Antibody mutations at a surface site on bacterial peptide deformylase

The site on bacterial peptide deformylase poses a problem of mixed chemistry. Its strands, helices and loops place acidic and basic side chains close to aliphatic and aromatic ones, so an antibody Fv must cover nonpolar surface while accommodating charges of both signs. All structures and outcomes described here are computational predictions, and none is an experimental measurement.

Target sequence: MKLLHKDHPLLRTKTKFFDFDSPLKDPIELRNELIDEMFDNGGVGLSANQVGYDCSVFVMKGANKEQSMFIANPEILEVSEDTVLMEEGCLTPGCDGIFAHISRPSWVRARWQDEHGELKELEFSGMTCRCFQHEYDHLQGILFIDYLSRLKLERAMKKKQKREKQYARAREQFIQFAREHHRNNPKLPDEGTVPETDKVSQD

Starting Fv: VH: QVQLVQSGAELKKPGSSVKVSCKASGYDLTIGWLNWVKQAPGQGLEWIGRIYPSSGKTHYNQDFKDKATLTVDKSTNTAYMELSSLRSEDTAVYYCARQRYRTIEDWGQGTLVTVSS VL: DIQMTQSPSTLSASVGDRVTITCKASENVVPFLSWYQQKPGKAPKLLIYGAKILETGVPSRFSGSGSGTDFTLTISSLQPDDFATYYCGQQYVTPTTFGQGTKVEVK

Folding the sequences together gives this model.
Amino acid sequence: MKLLHKDHPLLRTKTKFFDFDSPLKDPIELRNELIDEMFDNGGVGLSANQVGYDCSVFVMKGANKEQSMFIANPEILEVSEDTVLMEEGCLTPGCDGIFAHISRPSWVRARWQDEHGELKELEFSGMTCRCFQHEYDHLQGILFIDYLSRLKLERAMKKKQKREKQYARAREQFIQFAREHHRNNPKLPDEGTVPETDKVSQD
Amino acid sequence: QVQLVQSGAELKKPGSSVKVSCKASGYDLTIGWLNWVKQAPGQGLEWIGRIYPSSGKTHYNQDFKDKATLTVDKSTNTAYMELSSLRSEDTAVYYCARQRYRTIEDWGQGTLVTVSS
Amino acid sequence: DIQMTQSPSTLSASVGDRVTITCKASENVVPFLSWYQQKPGKAPKLLIYGAKILETGVPSRFSGSGSGTDFTLTISSLQPDDFATYYCGQQYVTPTTFGQGTKVEVK
């Protein structure tokens, strides 16, 4: 499974209702697929359209895969009047490595269907609220970078490019070091480990 | 299919009041905000306020806080706007409009209120 | 309150023309900028939300662009059905505010 680029039309279109009576994909299989992809990429949330499914579904990270949430056909019923500024990122290629502070309501009350089609309603606050709103936006065709001014987006893109250059240098230095150690110490296994460069993403 | 059906045109005298209804079908009115918007003849759109039917919470444009009162009857899936102390400048078409999250999406057909002596 | 200023107030155009309407906000409203179409005697109809996302069922000749405080509605090839008044509106903060409108009329 691969993530769609930020410019793909599916990420810029309102997603379709997930019909439990005639589903695009079996909801349990979809849940497991999205949760596996979310964990594999170190994200705290992932929407179905980010991986190519045109349906109104996302997942949010719990303590483990089993406790993670499946959110179908969400509705945001009410939001707080106050806002909080929090840093966001996204796994979506083209946005990956961009981090920016986004102002959003501090709590939301939402309604949705779980993986069994059963209606749920809850008030979210904190990080879960932030994640819910971020993923809800994906289903509307909105990316978190849309909240940035032209200047802020340009700054964020430059920071992304700088980090990518730093990662590329560190990776090359590590590969050269591993080759020198392999050449001088033939018993050593080939090294495939790369430096960690990603932050936890809310997508 | 979401539909908002408003009550019919009203002809009123200055100093009286009017209550405009907005009946929702195709969705539960308690989902999201219901907005009210004024459009005076030949003029643009002016937001009056909104009501969150689930809790009865309201937000008013300061220009309308002493003019308009928003209420909901959940049992009939109907929202109301009452305009008090009517004056000639209250002559307008009044719209109800459904807001999902941060976007006003669906509009009622409008109710003409005419205030003349 | 966030003031929304549209230009032009009136625009004369022929079928097939490319039409551009601008909207300026007094403060940053991204992404909660919408465009509405209104025909005489009818309610407004949502065309674009999130500044650039086309509402379901709206023809692809309509597009939105812009960020921050400056926004544009474009009709790539004007059709007879497109002669109407257009409004921008923001729902970033209360009160919700709208532009004054742009009437697109036959040349």

Residues are numbered sequentially along each chain, without an antibody numbering scheme. At the outset, the heavy chain mainly meets the target strand around E75 to V79, while the light chain meets target R12, K14 and the stretch from Q140 to Y147. Each trial is compared with the parent sequence, the best design up to that point.

Trial 1. The heavy-chain D28T mutation is predicted to hurt binding. In CDR-H1, D28 only grazes target R111, and threonine keeps no stable target contact. The hydrogen bond from heavy-chain Y52 to target R109 also disappears. Removing a negative charge near an arginine may cost some attraction, although so marginal a contact is an incomplete explanation.

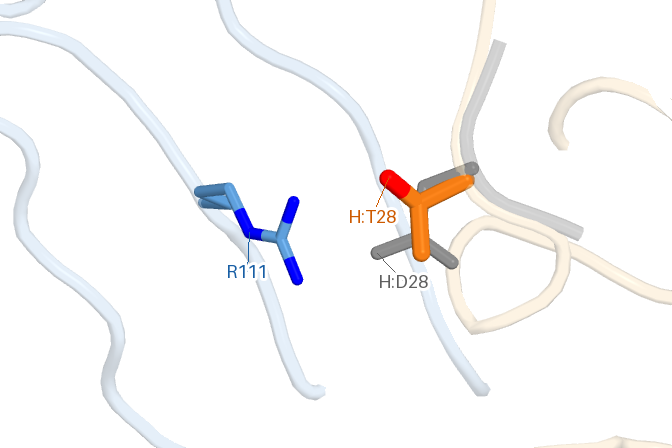
Heavy-chain D28T beside target R111, with the old side chain in gray, the new one in orange and target residues in blue. Dashes in these pictures mark polar contacts in a single prediction; the discussion ignores those that don't recur across predictions.

Trial 2. Following light-chain Y49F, predicted binding is greatly reduced. The framework residue Y49 rests against target K14 and Q140 and hydrogen-bonds to the Q140 backbone. Phenylalanine keeps the ring but lacks the hydroxyl, and the Fv adopts a different pose, with F49 against target Y167, R171 and F174. This suggests that the hydroxyl helps fix the antibody at the original site.

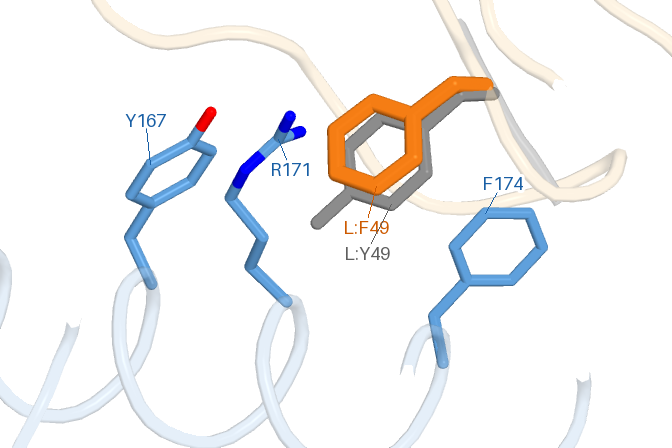
Light-chain Y49F with target Y167, R171 and F174, the old binder superposed on the new pose.

Trial 3. With light-chain I53P included, the binder is expected to underperform the parent sequence. I53, in CDR-L2, lies against target R12 and G141, whereas proline retains only G141. Heavy-chain Y101 also loses its hydrogen bond to target Q133. The shorter, cyclic side chain probably covers this surface less well and may constrain the loop.

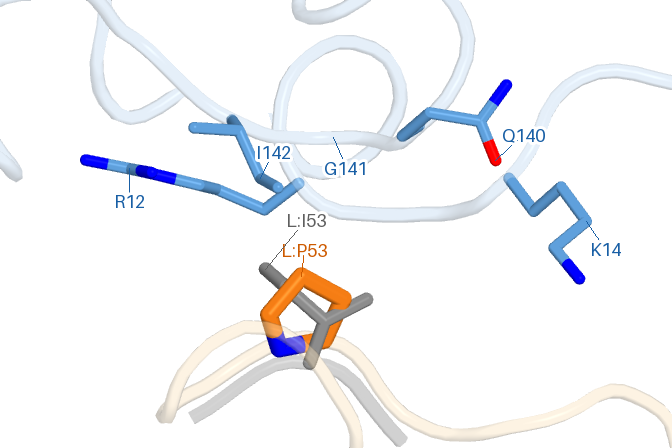
Light-chain I53P among target R12, K14, Q140, G141 and I142.

Trial 4. With heavy-chain H59E and light-chain Y49N, the modelled binder appears to bind far less tightly. H59, in CDR-H2, hydrogen-bonds to target E81, a partner that glutamate would tend to repel, and asparagine lacks the reach and ring of Y49. Neither new residue holds a lasting contact. Heavy-chain R102 gains a salt bridge to target D137 and a hydrogen bond to Y147, but approaches the like-charged R104. Meanwhile, light-chain K52 and E55 lose their salt bridges to target D146 and K14, and heavy-chain Y52 loses its bond to R109. The cost cannot be divided between the mutations.

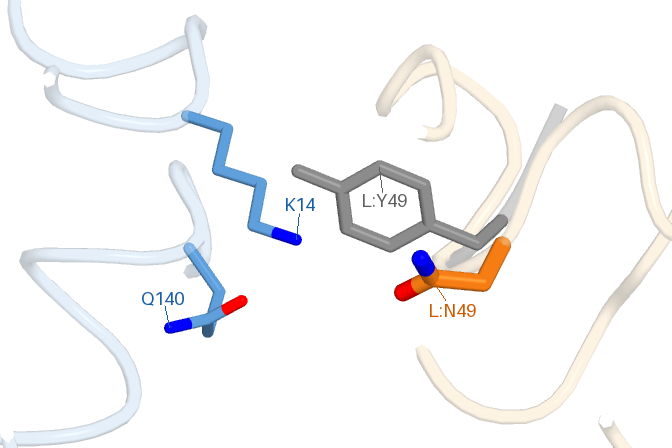
Light-chain Y49N beside target K14 and Q140.

Trial 5. Light-chain P31D sends predicted binding sharply down relative to the parent sequence. P31, in CDR-L1, sits against the ring of target Y147. The aspartate variant cannot be placed reliably, so its contacts are unknown. A plausible cause is the introduction of a carboxylate at a nonpolar contact next to target D146.

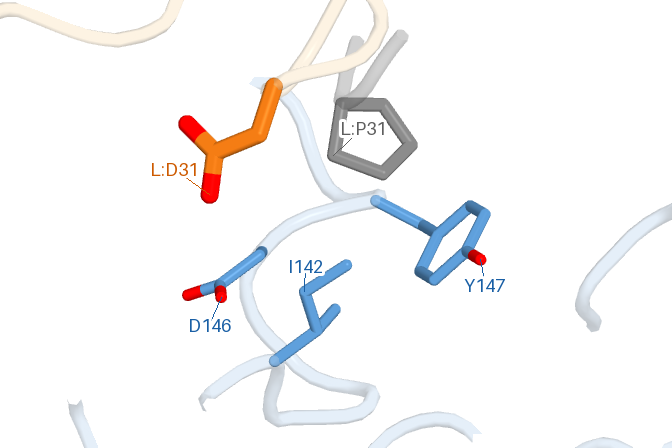
Light-chain P31D near target I142, D146 and Y147.

Trial 6. The light-chain Y49M mutation is predicted to hurt binding severely. Methionine is hydrophobic and flexible, but has neither the ring that meets target K14 and Q140 nor the hydroxyl to bond with the backbone. No dependable binding arrangement emerges. Taken with the phenylalanine and asparagine variants, this implies that the position needs tyrosine's combination of shape and hydrogen bonding.

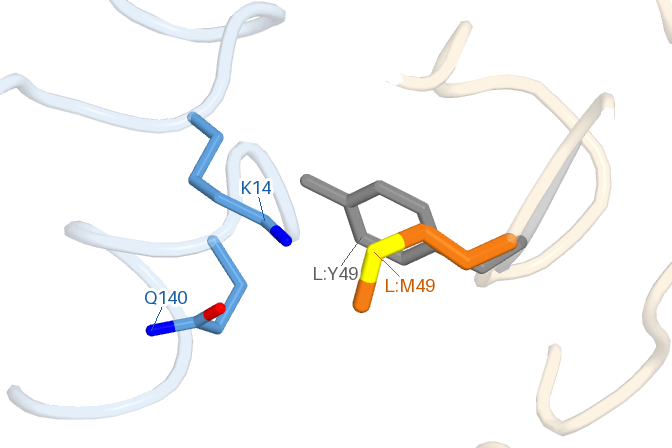
Light-chain Y49M with target K14 and Q140, the variant superposed on the earlier design's pose.

Trial 7. Following light-chain T56D, computed binding is much weaker. This CDR-L2 position makes only glancing contact with target K14 as either residue, and the added charge forms no salt bridge. Heavy-chain Y52 again loses its bond to target R109. These small contact changes do not explain the size of the loss.

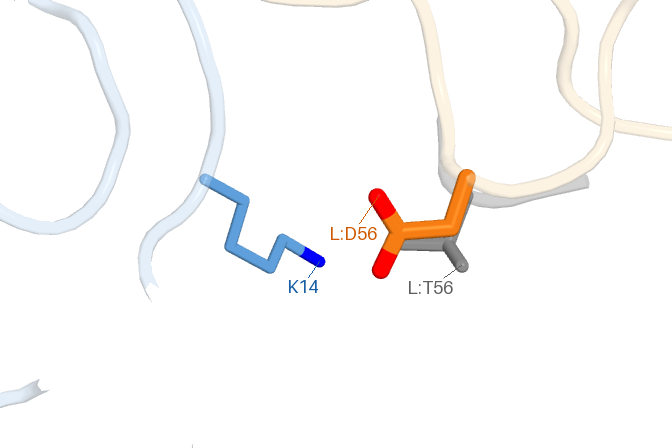
Light-chain T56D beside target K14.

Trial 8. A binder carrying heavy-chain I31D/Y52F is expected to fall far behind the parent sequence. In CDR-H1, position 31 trades nonpolar contact with target L77 for a salt bridge to R111. In CDR-H2, F52 still lies against target L77 and E78, but loses the tyrosine's hydrogen bonds to R109 and the L77 backbone. The pose shifts. Both mutations loosen the hold around L77, which the new salt bridge apparently cannot offset.

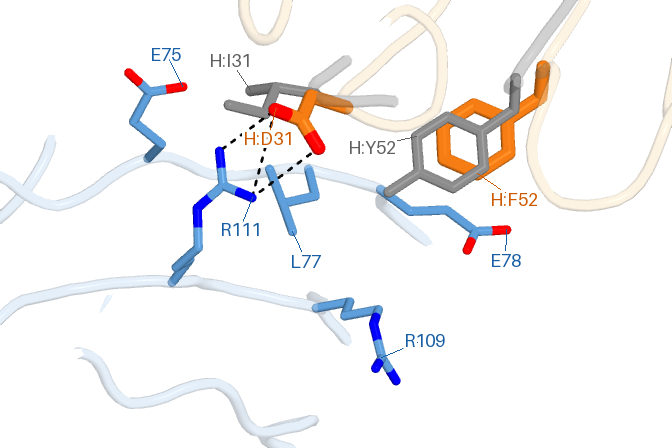
Heavy-chain I31D/Y52F with target E75, L77, E78, R109 and R111.

Trial 9. With heavy-chain I31M and light-chain I53T, the modelled binder appears to bind much less tightly. M31 keeps contact with target L77 and extends to E75. T53 exchanges the isoleucine's packing against target R12 and G141 for a hydrogen bond to the G141 backbone. Reduced nonpolar coverage at position 53 would fit the proline result, but the methionine may also contribute.

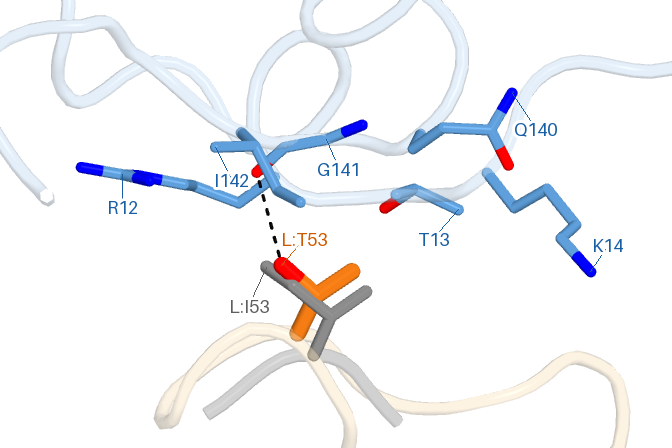
Light-chain I53T among target R12, T13, K14, Q140, G141 and I142.

Trial 10. Heavy-chain R100H lowers predicted binding relative to the parent sequence. R100, in CDR-H3, forms a salt bridge with target E75. Histidine, which is shorter and mostly uncharged, hydrogen-bonds to target Y136 instead. The neutral bond seems a poor substitute for the charge pair.

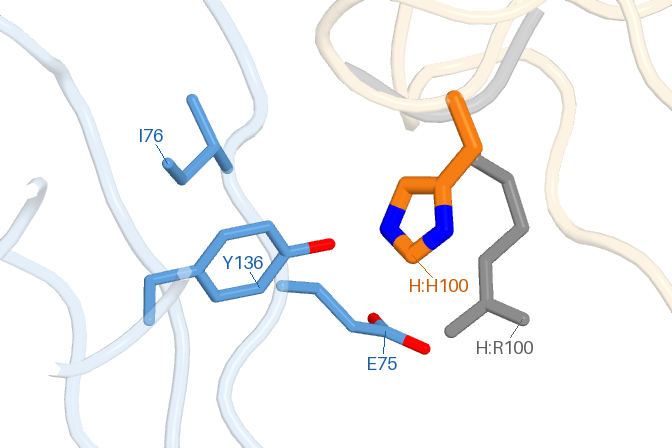
Heavy-chain R100H with target E75, I76 and Y136.

Trial 11. Heavy-chain Y52F together with light-chain V30A is predicted to help binding. F52 again preserves the ring contacts with target L77 and E78 while giving up the hydrogen bonds. In CDR-L1, V30 rests against target Y147, whereas alanine merely brushes D146 and Y147, and neighbouring light-chain P31 gains contact with D146. Heavy-chain Y101 loses its bond to target Q133. The smaller alanine may let the loop settle differently, but neither mutation is tested alone. The contrast with trial 8 suggests that the effect of Y52F depends on its companion. Both mutations enter the parent sequence.

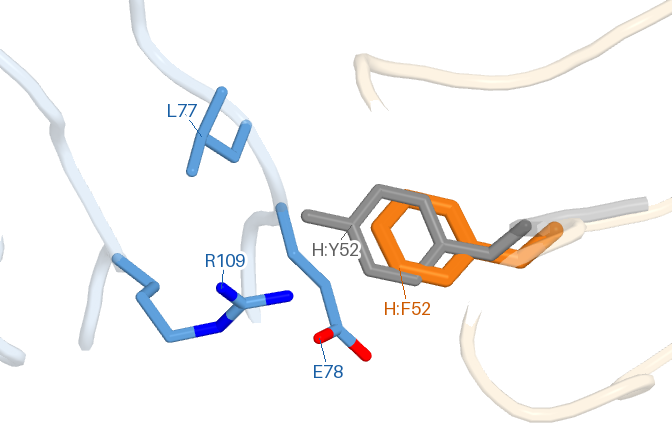
Heavy-chain Y52F with target L77, E78 and R109.

Trial 12. Following light-chain P31D on this new parent, predicted binding is greatly reduced. Proline touches both target D146 and Y147, while aspartate loses Y147 and places its charge next to D146. The pose shifts, and the salt bridge from light-chain K52 to D146 breaks. Heavy-chain S54, K57 and Y101 gain contacts with target E78, E81 and Q133, respectively, without making up the loss. Charge repulsion is a likely cause, consistent with trial 5.

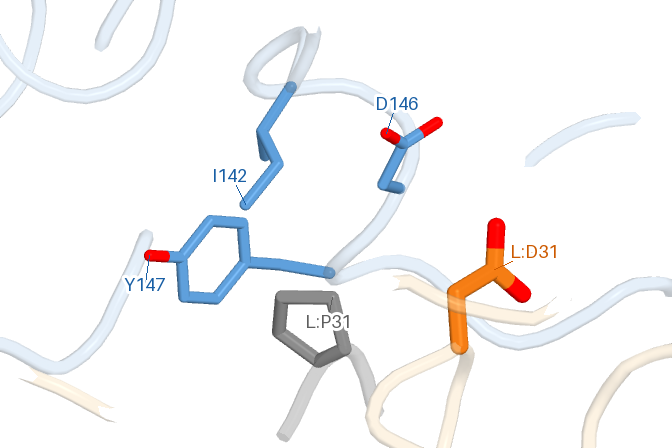
Light-chain P31D with target I142, D146 and Y147.

Trial 13. With heavy-chain Y101G included, the binder is expected to underperform the parent sequence by a wide margin. The CDR-H3 tyrosine nestles against target I76, V79 and Y136, but glycine scarcely reaches I76 and Y136. Elsewhere, heavy-chain I31 gains contact with target E75, and heavy-chain K57 switches its salt bridge from E81 to E78. Deleting the ring probably leaves a hydrophobic patch uncovered and makes the loop more flexible.

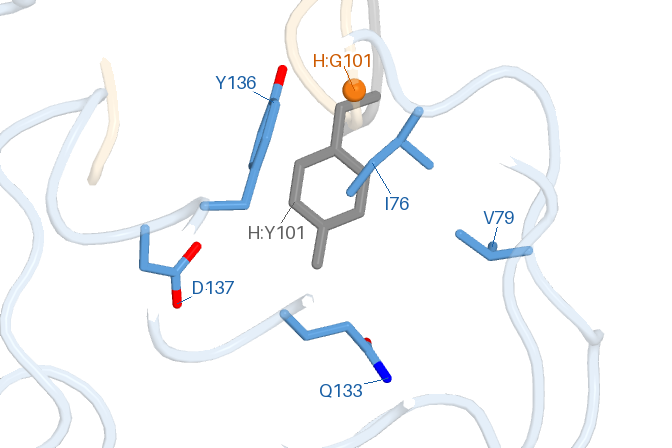
Heavy-chain Y101G among target I76, V79, Q133, Y136 and D137.

Trial 14. With light-chain P31I, the modelled binder appears to bind more tightly. Isoleucine retains the contacts with target D146 and Y147 and also reaches I142, while light-chain K52 now lies against D146. Heavy-chain T30 gains a hydrogen bond to target R111, heavy-chain I31 moves from L77 to E75, and heavy-chain K57 and H59 release E81. A branched, uncharged side chain seems to fill this patch better than proline, without the repulsion of aspartate. The mutation is retained.

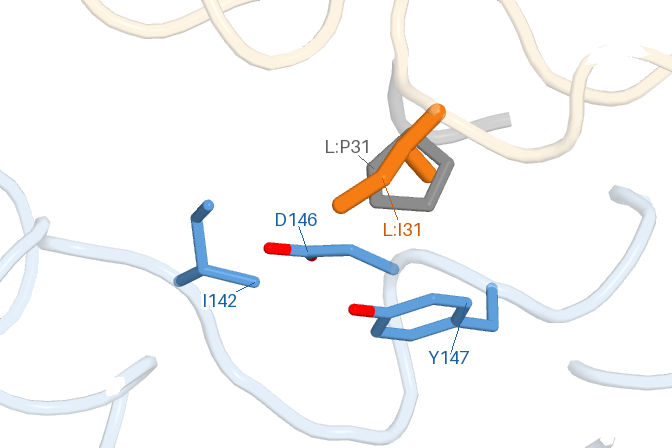
Light-chain P31I with target I142, D146 and Y147.

The best design combines heavy-chain Y52F with light-chain V30A/P31I. Its interface is modelled with confidence, and its predicted binding is far better than that of the starting Fv.

Final Fv: VH: QVQLVQSGAELKKPGSSVKVSCKASGYDLTIGWLNWVKQAPGQGLEWIGRIFPSSGKTHYNQDFKDKATLTVDKSTNTAYMELSSLRSEDTAVYYCARQRYRTIEDWGQGTLVTVSS VL: DIQMTQSPSTLSASVGDRVTITCKASENVAIFLSWYQQKPGKAPKLLIYGAKILETGVPSRFSGSGSGTDFTLTISSLQPDDFATYYCGQQYVTPTTFGQGTKVEVK

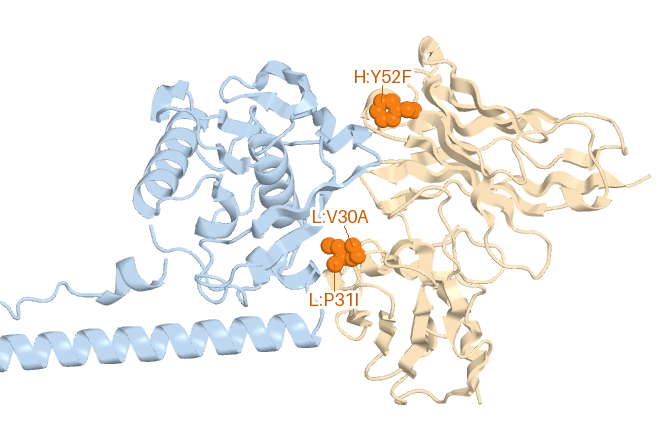
The whole final complex, with the target in pale blue, the binder in pale orange and side chains that differ from the start as orange spheres.

For this target, the predictions favor nonpolar coverage bordered by matched charges. In the light chain, they favor tyrosine at position 49 for target K14 and the Q140 backbone, isoleucine at 31 for target I142, D146 and Y147, and isoleucine at 53 beside G141. Light-chain F32 adds contact with Y147, and K52 and E55 pair with D146 and K14, although these three are not tested by mutation. In the heavy chain, the predictions favor a large aromatic residue at 101 for target I76, V79 and Y136, and arginine at 100 for E75. Heavy-chain 52 keeps a ring against target L77, and its hydroxyl is dispensable when light-chain 30 is alanine.

The predictions argue against aspartate at light-chain 31 or 56, replacing light-chain Y49 or heavy-chain D28, and shrinking heavy-chain Y101. They also warn that a new hydrogen bond or salt bridge need not repay the contact it displaces.